The starting design is a 66-residue minibinder that lays two helices across its target, a pyridoxamine 5'-phosphate oxidase N-terminal domain-containing protein from Actinomycetes. Every structure and every effect on binding described here comes from computation, not experiment.

Target sequence: MARLLLDDGTPAAAHLSERLTTAPVIWLATVDGHGRPHAVPVWFVWADPRIAMFTPAGTAKVRHVRANPAVALHLDTQDDGGRVITLSGAATLDVPDEVDQARSAFAAKYEPALGGAPISGWFATFDQPVTVEVERIVSWTSTPTGPDVYVVPTPASGTAR

Starting binder: SEKNRREIQRAMDLVLEYIGRNEKLIEETIKKGLGKDQIATIKRNIHNIKLLLIIPGDLEYEAAQA

In silico complex, binder last:
């Protein structure tokens, strides 16, 4: 059973959970077969410690993940870069029939945007589920005395800052 | 591949349809007047269009990587 990342009872963890739940878009960075990075914005749902998205199977991001599962993600900044949320982890190309919970959450979040159309048309076309198992979240907020930094999982005792 | 490009084009066409549906809802709402409820509905549909507009840019980028 996967460990939750944002369950330490702190205001920072609660804030990150709220941001990941409500943000409409996240940037997904993938690496192609030549080692070049690419970053694209995607619709997504957060279910700690996972991010799920749905994309057409023929896209470059699907090919990149198939060849190299290492990914980074970030939300848009707030305050012109003063508030930052970044994530990293490993992506998996899911079997479409095995992601019902993610599909239901995605539908609840985004079906209202489709102008009255059912989300089934979206899933028929954006037919490749992709799940990121998030391994690390780093966030910070700039303050007059320097950044307030939050890292999960908590770094091991004695690690450099 | 040609299959991938057709798939991406179908996805782009679908997103343009959803954008059009939100535009139609705005037009219908304006006909009812511009009270508080109508303004809130229009703002929601504009927000939806903004969210949908992100997808064509991604898909065009993805097509260029084919």
């Amino acid at each position: 059973m996967a460990r939750l990342l944002l369950d330490d009872g702190t205001p920072a963890a609660a804030h990150l959970s709220e941001r990941l739940t409500t943000a409409p878009v996240i940037w997904l960075a993938t690496v192609d077969g030549h080692g070049r990075p690419h970053a694209v914005p995607v619709w997504f749902v957060w279910a700690d410690p996972r991010i799920a998205m749905f994309t057409p199977a023929g896209t470059a991001k699907v090919r990149h993940v198939r060849a190299n599962p290492a990914v980074a993600l970030h939300l848009d900044t707030q305050d012109d870069g003063g508030r930052v949320i970044t994530l990293s982890g490993a992506a998996t190309l899911d079997v479409p029939d095995e992601v019902d919970q993610a599909r239901s959450a995605f539908a609840a979040k985004y079906e209202p945007a489709l102008g009255g159309a059912p989300i089934s048309g979206w899933f028929a076309t954006f037919d490749q589920p992709v799940t990121v198992e998030v391994e690390r979240i780093v966030s910070w907020t700039s303050t007059p005395t320097g950044p307030d930094v939050y890292v999960v999982p908590t770094p091991a005792s004695g690690t450099a800052r | 591949s040609e299959k991938n490009r057709r798939e991406i084009q179908r996805a782009m066409d679908l997103v343009l349809e959803y954008i059009g549906r939100n535009e139609k809802l705005i037009e219908e709402t304006i006909k009812k007047g511009l009270g508080k409820d109508q303004i809130a509905t229009i703002k929601r549909n504009i927000h939806n269009i903004k969210l949908l507009l992100i997808i064509p840019g991604d898909l065009e980028y993805e097509a260029a990587q084919a």

The binder's first helix runs from the target's P56–T59 loop, past F126, to the loop around G115. The second helix sets L51, L52, I54 and I55 on a hydrophobic patch that includes target V25, P41 and W43. Farther along, binder D58 and E62 form salt bridges with target K61. Each new design adds mutations to the best one so far, the working design.

Given Y18F and E62Q, the first design is expected to fall far short of the starting binder. Originally, binder Y18 rests against target L114, A117 and W122 and hydrogen-bonds to the W122 backbone, a bond phenylalanine cannot make. Glutamine keeps the shape of E62 but removes its charge. The new binder cannot be placed reliably on the target, and the two effects cannot be separated here.

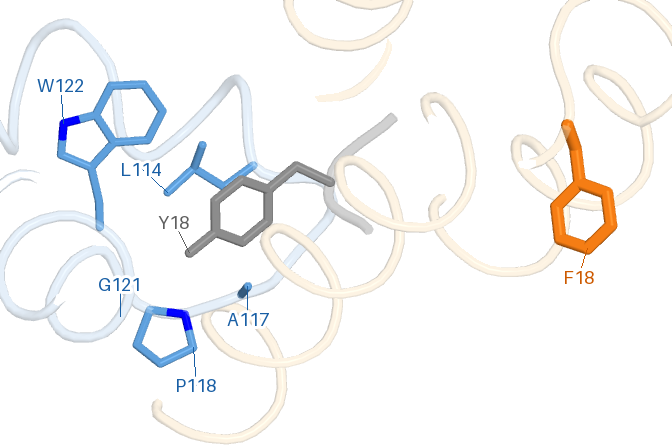
Y18F laid onto the earlier pose, with the old side chain gray, the new one orange, and target residues including L114, A117 and W122 blue. Throughout, dashed lines are the polar contacts of just the one model drawn; the text counts only contacts that most of the models share.

Should L25K and L59M be made, recognition of the target is predicted to deteriorate sharply. Binder position 25 still touches target G115, and position 59 still touches target P56. Both leucines give way to more flexible side chains, but the unchanged contacts do not explain so large a drop.

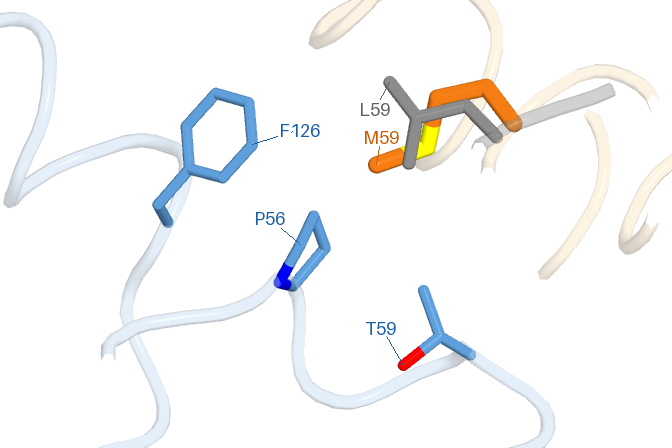
L59M beside target P56, T59 and F126.

Pairing I54L with L59R appears to impair modelled binding severely. Binder I54 normally sits on target V25 and P41, and L59 on target P56, all nonpolar partners. Arginine may be costly to bury there, though with no dependable pose this remains an inference.

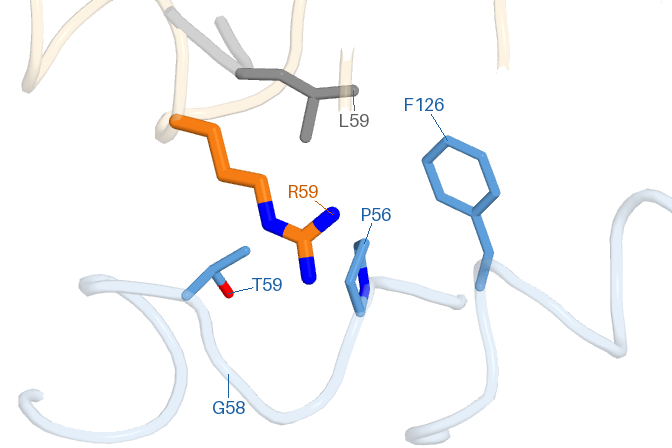
L59R with target P56, G58, T59 and F126.

With Y61T and E62N, the design is expected to trail the working design by a wide margin. Binder Y61 lies against target H38 and V40 and hydrogen-bonds to H38, while E62 reaches the backbone of target A60 and K61. Both replacements are shorter and may not span those gaps, but their placement is uncertain.

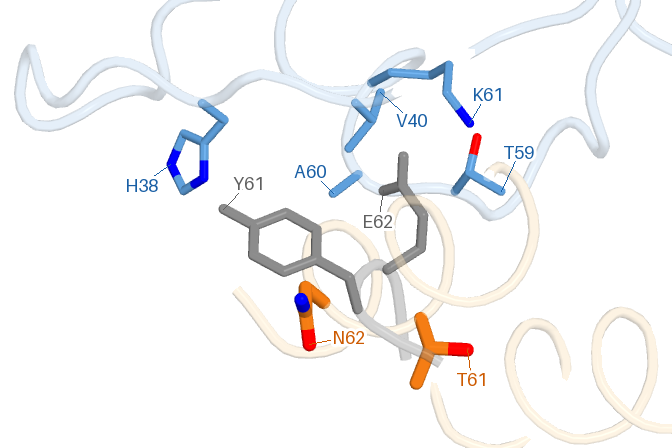
E62N and Y61T laid onto the earlier pose, near target H38, V40, A60 and K61.

If N22W and E62G are made, predicted recognition falls steeply, and no clear pose emerges. A bulky ring replaces the small amide with which binder N22 hydrogen-bonds to the backbone of target A113. Glycine removes the side chain at 62 altogether and also tends to destabilize helices. Either could contribute.

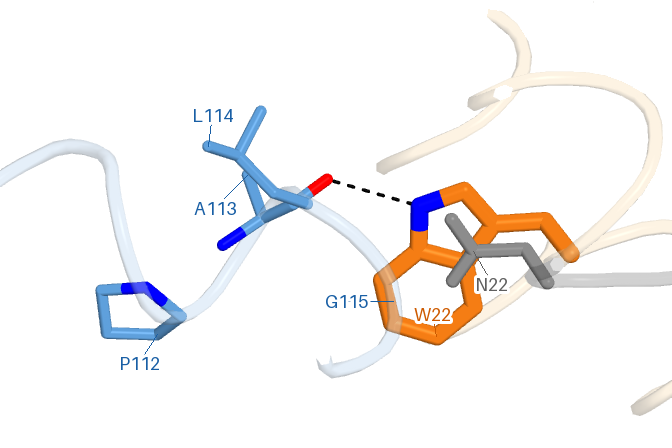
N22W beside target P112, A113, L114 and G115.

E7I together with L51D appears to weaken computed binding greatly. Binder E7 hydrogen-bonds to the backbone of target A57 and G58, which an isoleucine side chain cannot do. Binder L51 nestles against target P24 and W43, where aspartate would probably shed water with little in return. The resulting complex is too uncertain to confirm either idea.

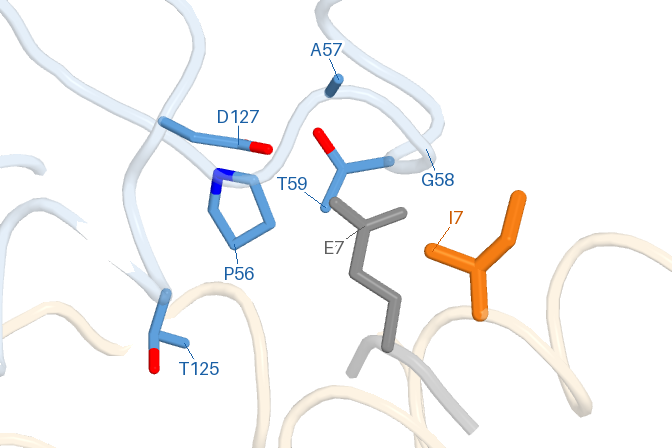
E7I among target P56, A57, G58, T125 and D127.

Given E7Q and H47R, the design is expected to surpass the working design. Binder E7 sits close to another negative charge, target D127. Neutral Q7 hydrogen-bonds to that aspartate and to the backbone of target G58 and T125, while staying against target P56. Binder R47 only grazes target P24, where histidine had no steady contact, and binder L14 loses its packing on target T125. Turning a repulsion into a hydrogen bond is the likeliest benefit, although neither mutation is tested alone. Both are carried forward.

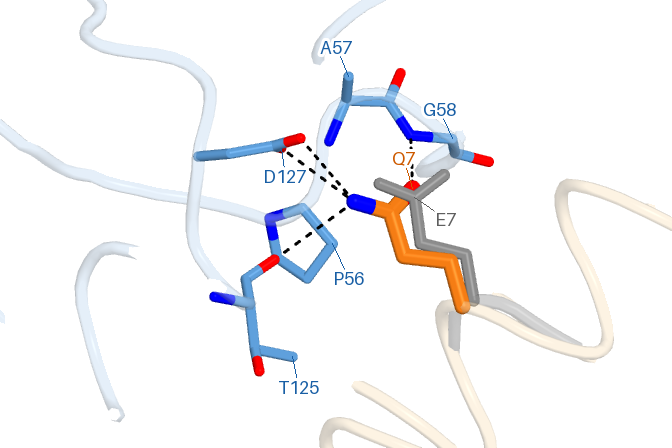
E7Q with target P56, G58, T125 and D127.

Should Q7N and L51I be made, recognition is predicted to become far poorer. Neither new residue keeps a steady contact, so the hydrogen bonds of binder Q7 disappear along with the hold of L51 on target P24 and W43. Binder E62 also loses its bond to the target K61 backbone. These conservative swaps suggest that reach and shape matter: asparagine is one carbon shorter, and isoleucine branches closer to the backbone.

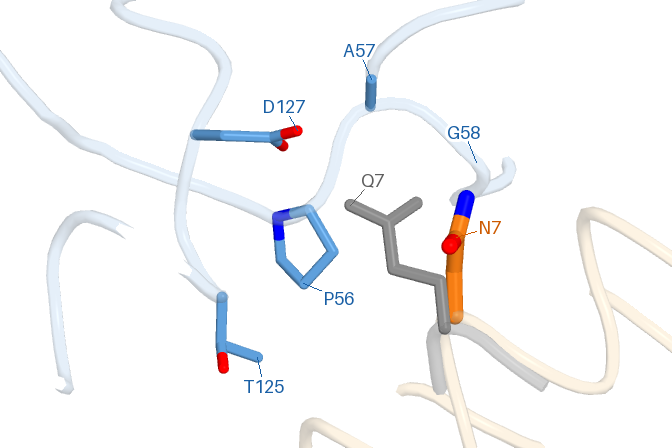
Q7N with target P56, G58, T125 and D127.

Combining I54L and E62D appears to impair predicted binding. Binder L54 keeps target P41 but trades V25 for W27. The shorter D62 gives up its bonds to target A60 and K61 and forms a salt bridge with R63. The whole binder shifts, gaining contacts such as a bond from its R21 to the target G115 backbone, while its V15 leaves target F126 and its N48 leaves P112 and A113. The new contacts apparently do not repay the losses.

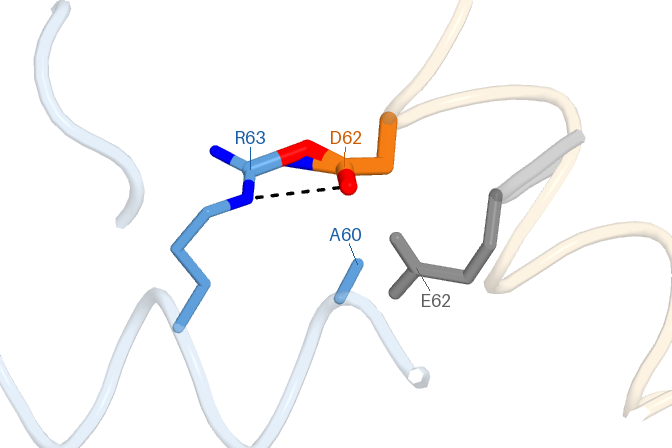
E62D near target A60 and R63, with the old binder laid onto the new pose.

With N4S, I46E and E62Q, the design is expected to bind better than the working design. Binder S4 stays against target G58 and adds a hydrogen bond to its backbone, while Q7 gains one to the target A57 backbone. Position 46 has no steady contact before or after. Binder Q62 loses the salt bridge but keeps the bonds to the backbone of target A60 and K61, suggesting that these matter more than charge. All three mutations are kept, with the credit unresolved. In hindsight, Y18F becomes the likelier cause of the first design's drop.

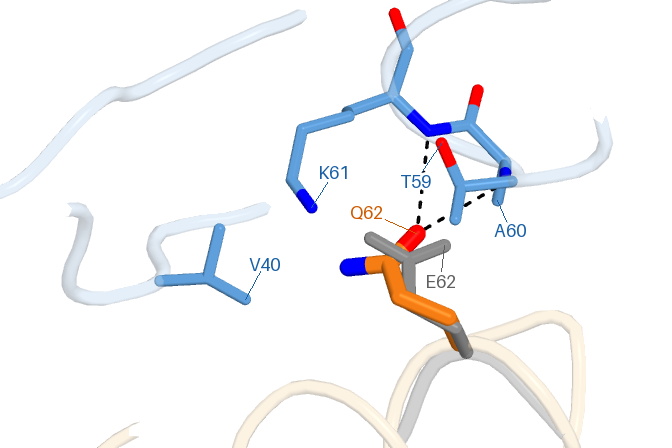
E62Q beside target V40, T59, A60 and K61.

If L51M, Q62N and Q65D are introduced, modelled recognition deteriorates badly. Binder position 51 moves from target P24 and W43 to V25 and W27. N62 loses the glutamine's backbone bonds, and D65 loses a faint touch on target R63. Nearby, binder D58 comes off target V40 and Y61 off H38. Once again, a shorter residue at 62 seems unable to reach its partners.

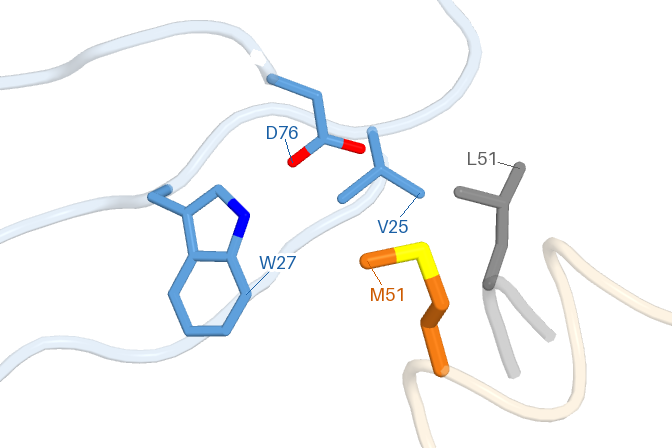
L51M near target V25, W27 and D76, with the old binder laid onto the new pose.

The trio L51E, D58N and Y61R appears to cut predicted binding drastically. It puts a charge where binder L51 meets target W43, neutralizes the D58 side of a salt bridge with target K61, and removes the ring lying on target H38 and V40. No trustworthy pose remains to show which matters most.

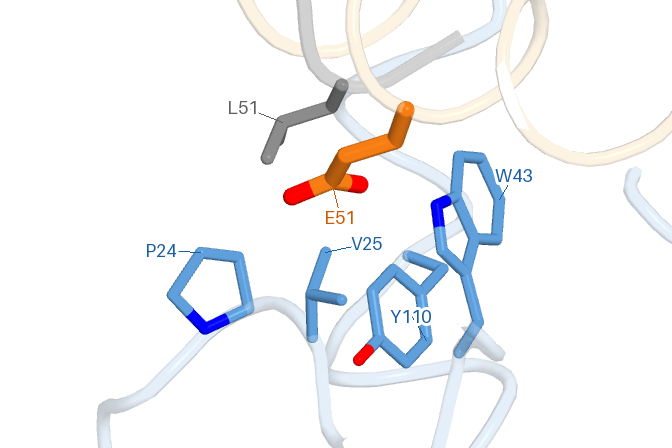
L51E laid onto the earlier pose, near target P24, V25, W43 and Y110.

Given Y18K, R21W and L51F, the design is expected to fall well below the working design, and its position on the target is unresolved. Lysine lacks the ring that binder Y18 fits among target L114, A117 and W122. The new aromatic groups may also be too broad, at 21 against target G115 and A117 and at 51 against P24 and W43.

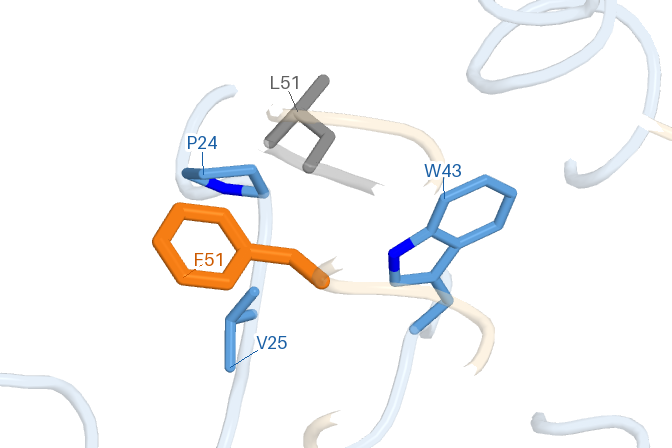
L51F laid onto the earlier pose, beside target P24, V25 and W43.

Should S4T, L14P and Q62M be made, computed recognition suffers heavily, with no settled pose. Binder L14 only brushes the target, but a proline there could disrupt the first helix. Methionine cannot make the side-chain hydrogen bonds of Q62, and threonine adds a branch where S4 meets target G58.

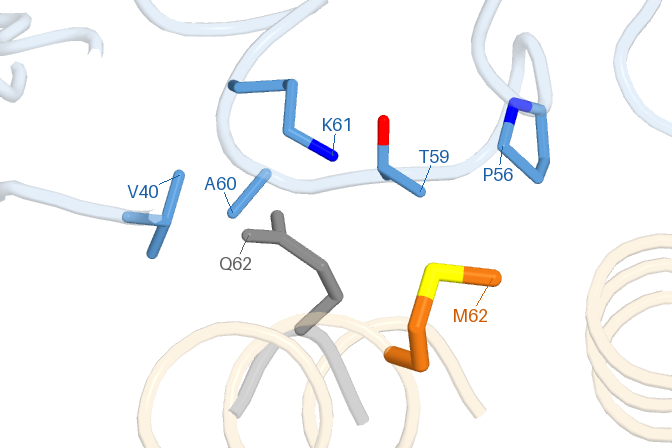
Q62M laid onto the earlier pose, near target T59, A60 and K61.

R21F plus I55R appears to do great harm to predicted binding. Binder I55 sits in an aromatic cluster of target W43, W122 and F126, probably a poor home for a long, charged arginine. Phenylalanine meanwhile replaces the flexible R21 along target G115 and A117. The new arrangement is too doubtful to divide the blame.

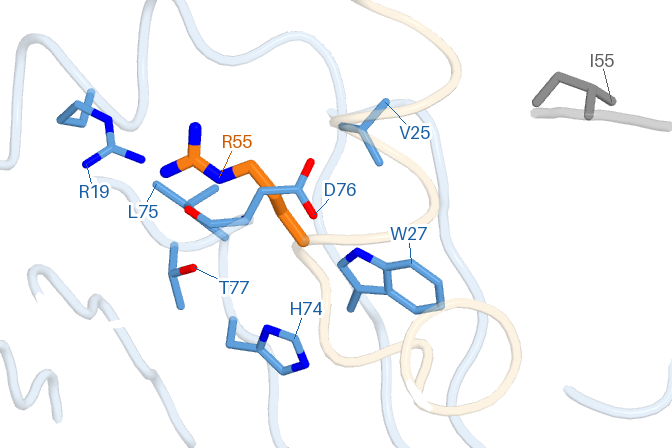
I55R laid onto the earlier pose, with target residues including V25, W27, H74 and D76.

With R21Y, L25W and L52W, the design is expected to bind far less well than the working design. Binder R21 and L25 lie against target G115, and L52 against W43. Glycine offers mostly backbone to lean on, so the added rings may crowd the surfaces apart, though there is no reliable pose to check.

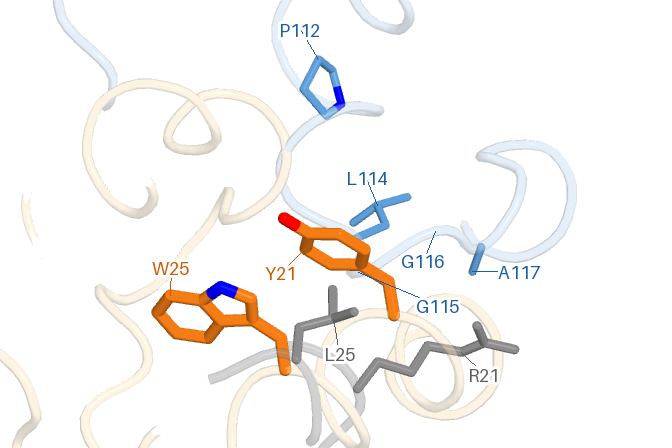
R21Y and L25W laid onto the earlier pose, along target L114, G115, G116 and A117.

If Y18V, Q62A and A66S are made, recognition is predicted to decline. Binder V18 retains only target L114, and A62 touches target T59 without the former hydrogen bonds. Position 66, previously free, just skims target R63. Binder L14, V15 and L52 now meet target W122, with V15 leaving F126. This repacking may partly offset the missing tyrosine.

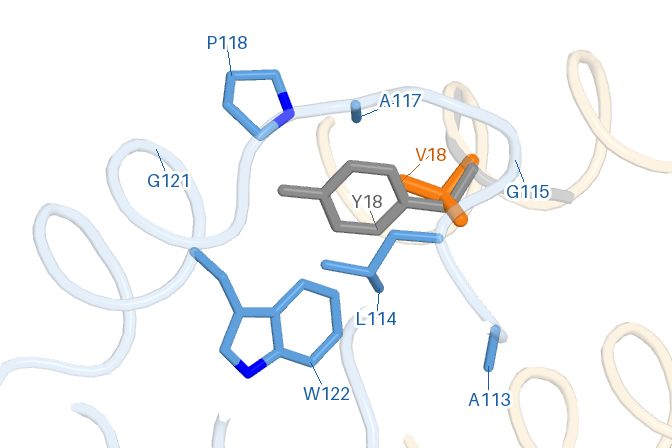
Y18V among target L114, A117, P118 and W122.

P56Y with A66M appears to improve modelled binding. Neither binder position touches the target steadily, before or after. Elsewhere, binder I55 gains packing on target V42 and L59 on target P56 and F126, while Y61 loses its packing on H38. Removing the binder's own proline may let the second helix settle more closely, but the methionine's part is not isolated. Both mutations are kept.

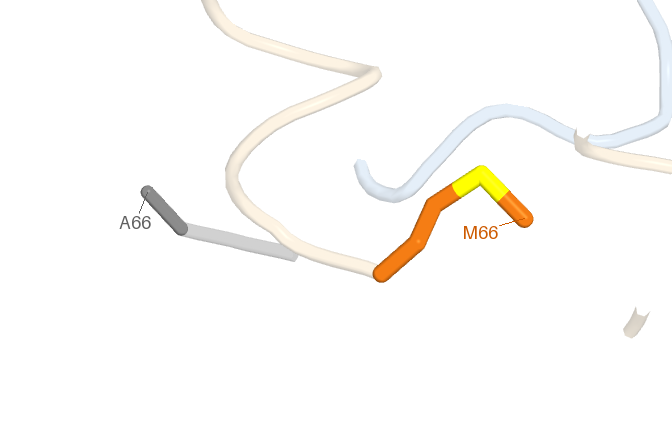
A66M with the old binder laid onto the new pose and no target residue close enough to draw.

That design is the best overall and is predicted to bind far better than the start, with a confidently modelled interface. It carries N4S, E7Q, I46E, H47R, P56Y, E62Q and A66M.

Final binder: SEKSRRQIQRAMDLVLEYIGRNEKLIEETIKKGLGKDQIATIKRNERNIKLLLIIYGDLEYQAAQM

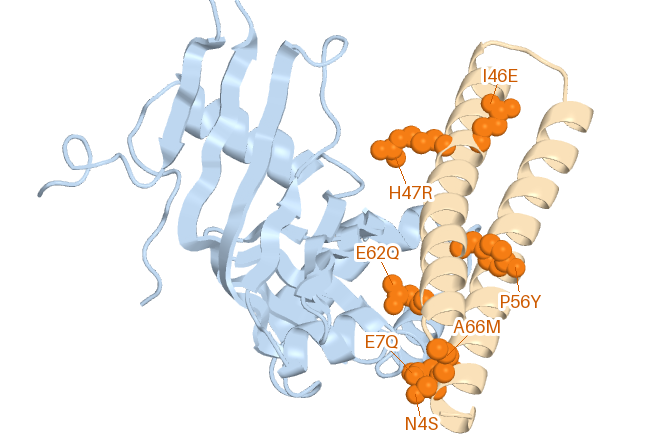
The final complex, with the target pale blue, the binder pale orange, and side chains that differ from the start as orange spheres.

For this target, the predictions favor a center of medium-sized aliphatic side chains. Binder L51, L52, I54, I55 and L59 cover the surface around target P41, W43 and F126, with A11 and V15 meeting F126 from the other helix. Leucine is favored at 51, where every replacement comes with a large predicted loss, always alongside other mutations. Tyrosine is favored at 18, supplying both a ring and a hydrogen bond to the target W122 backbone.

Around that center, the predictions favor polar side chains with enough reach to bond to the target's backbone. Glutamine suits binder position 7, beside target D127. Glutamine or glutamate at 62 reaches target A60 and K61, where shorter residues lose those bonds. Binder N22 and N48 hold the target backbone at A113 and P112, while binder D58 pairs with target K61 and binder Y61 bonds to target H38.

The predictions argue against charges in the hydrophobic center, bulky rings along the target's G115 loop, an acid next to target D127, and proline within either binder helix. Since the mutations always come in groups, these are patterns across designs rather than isolated effects.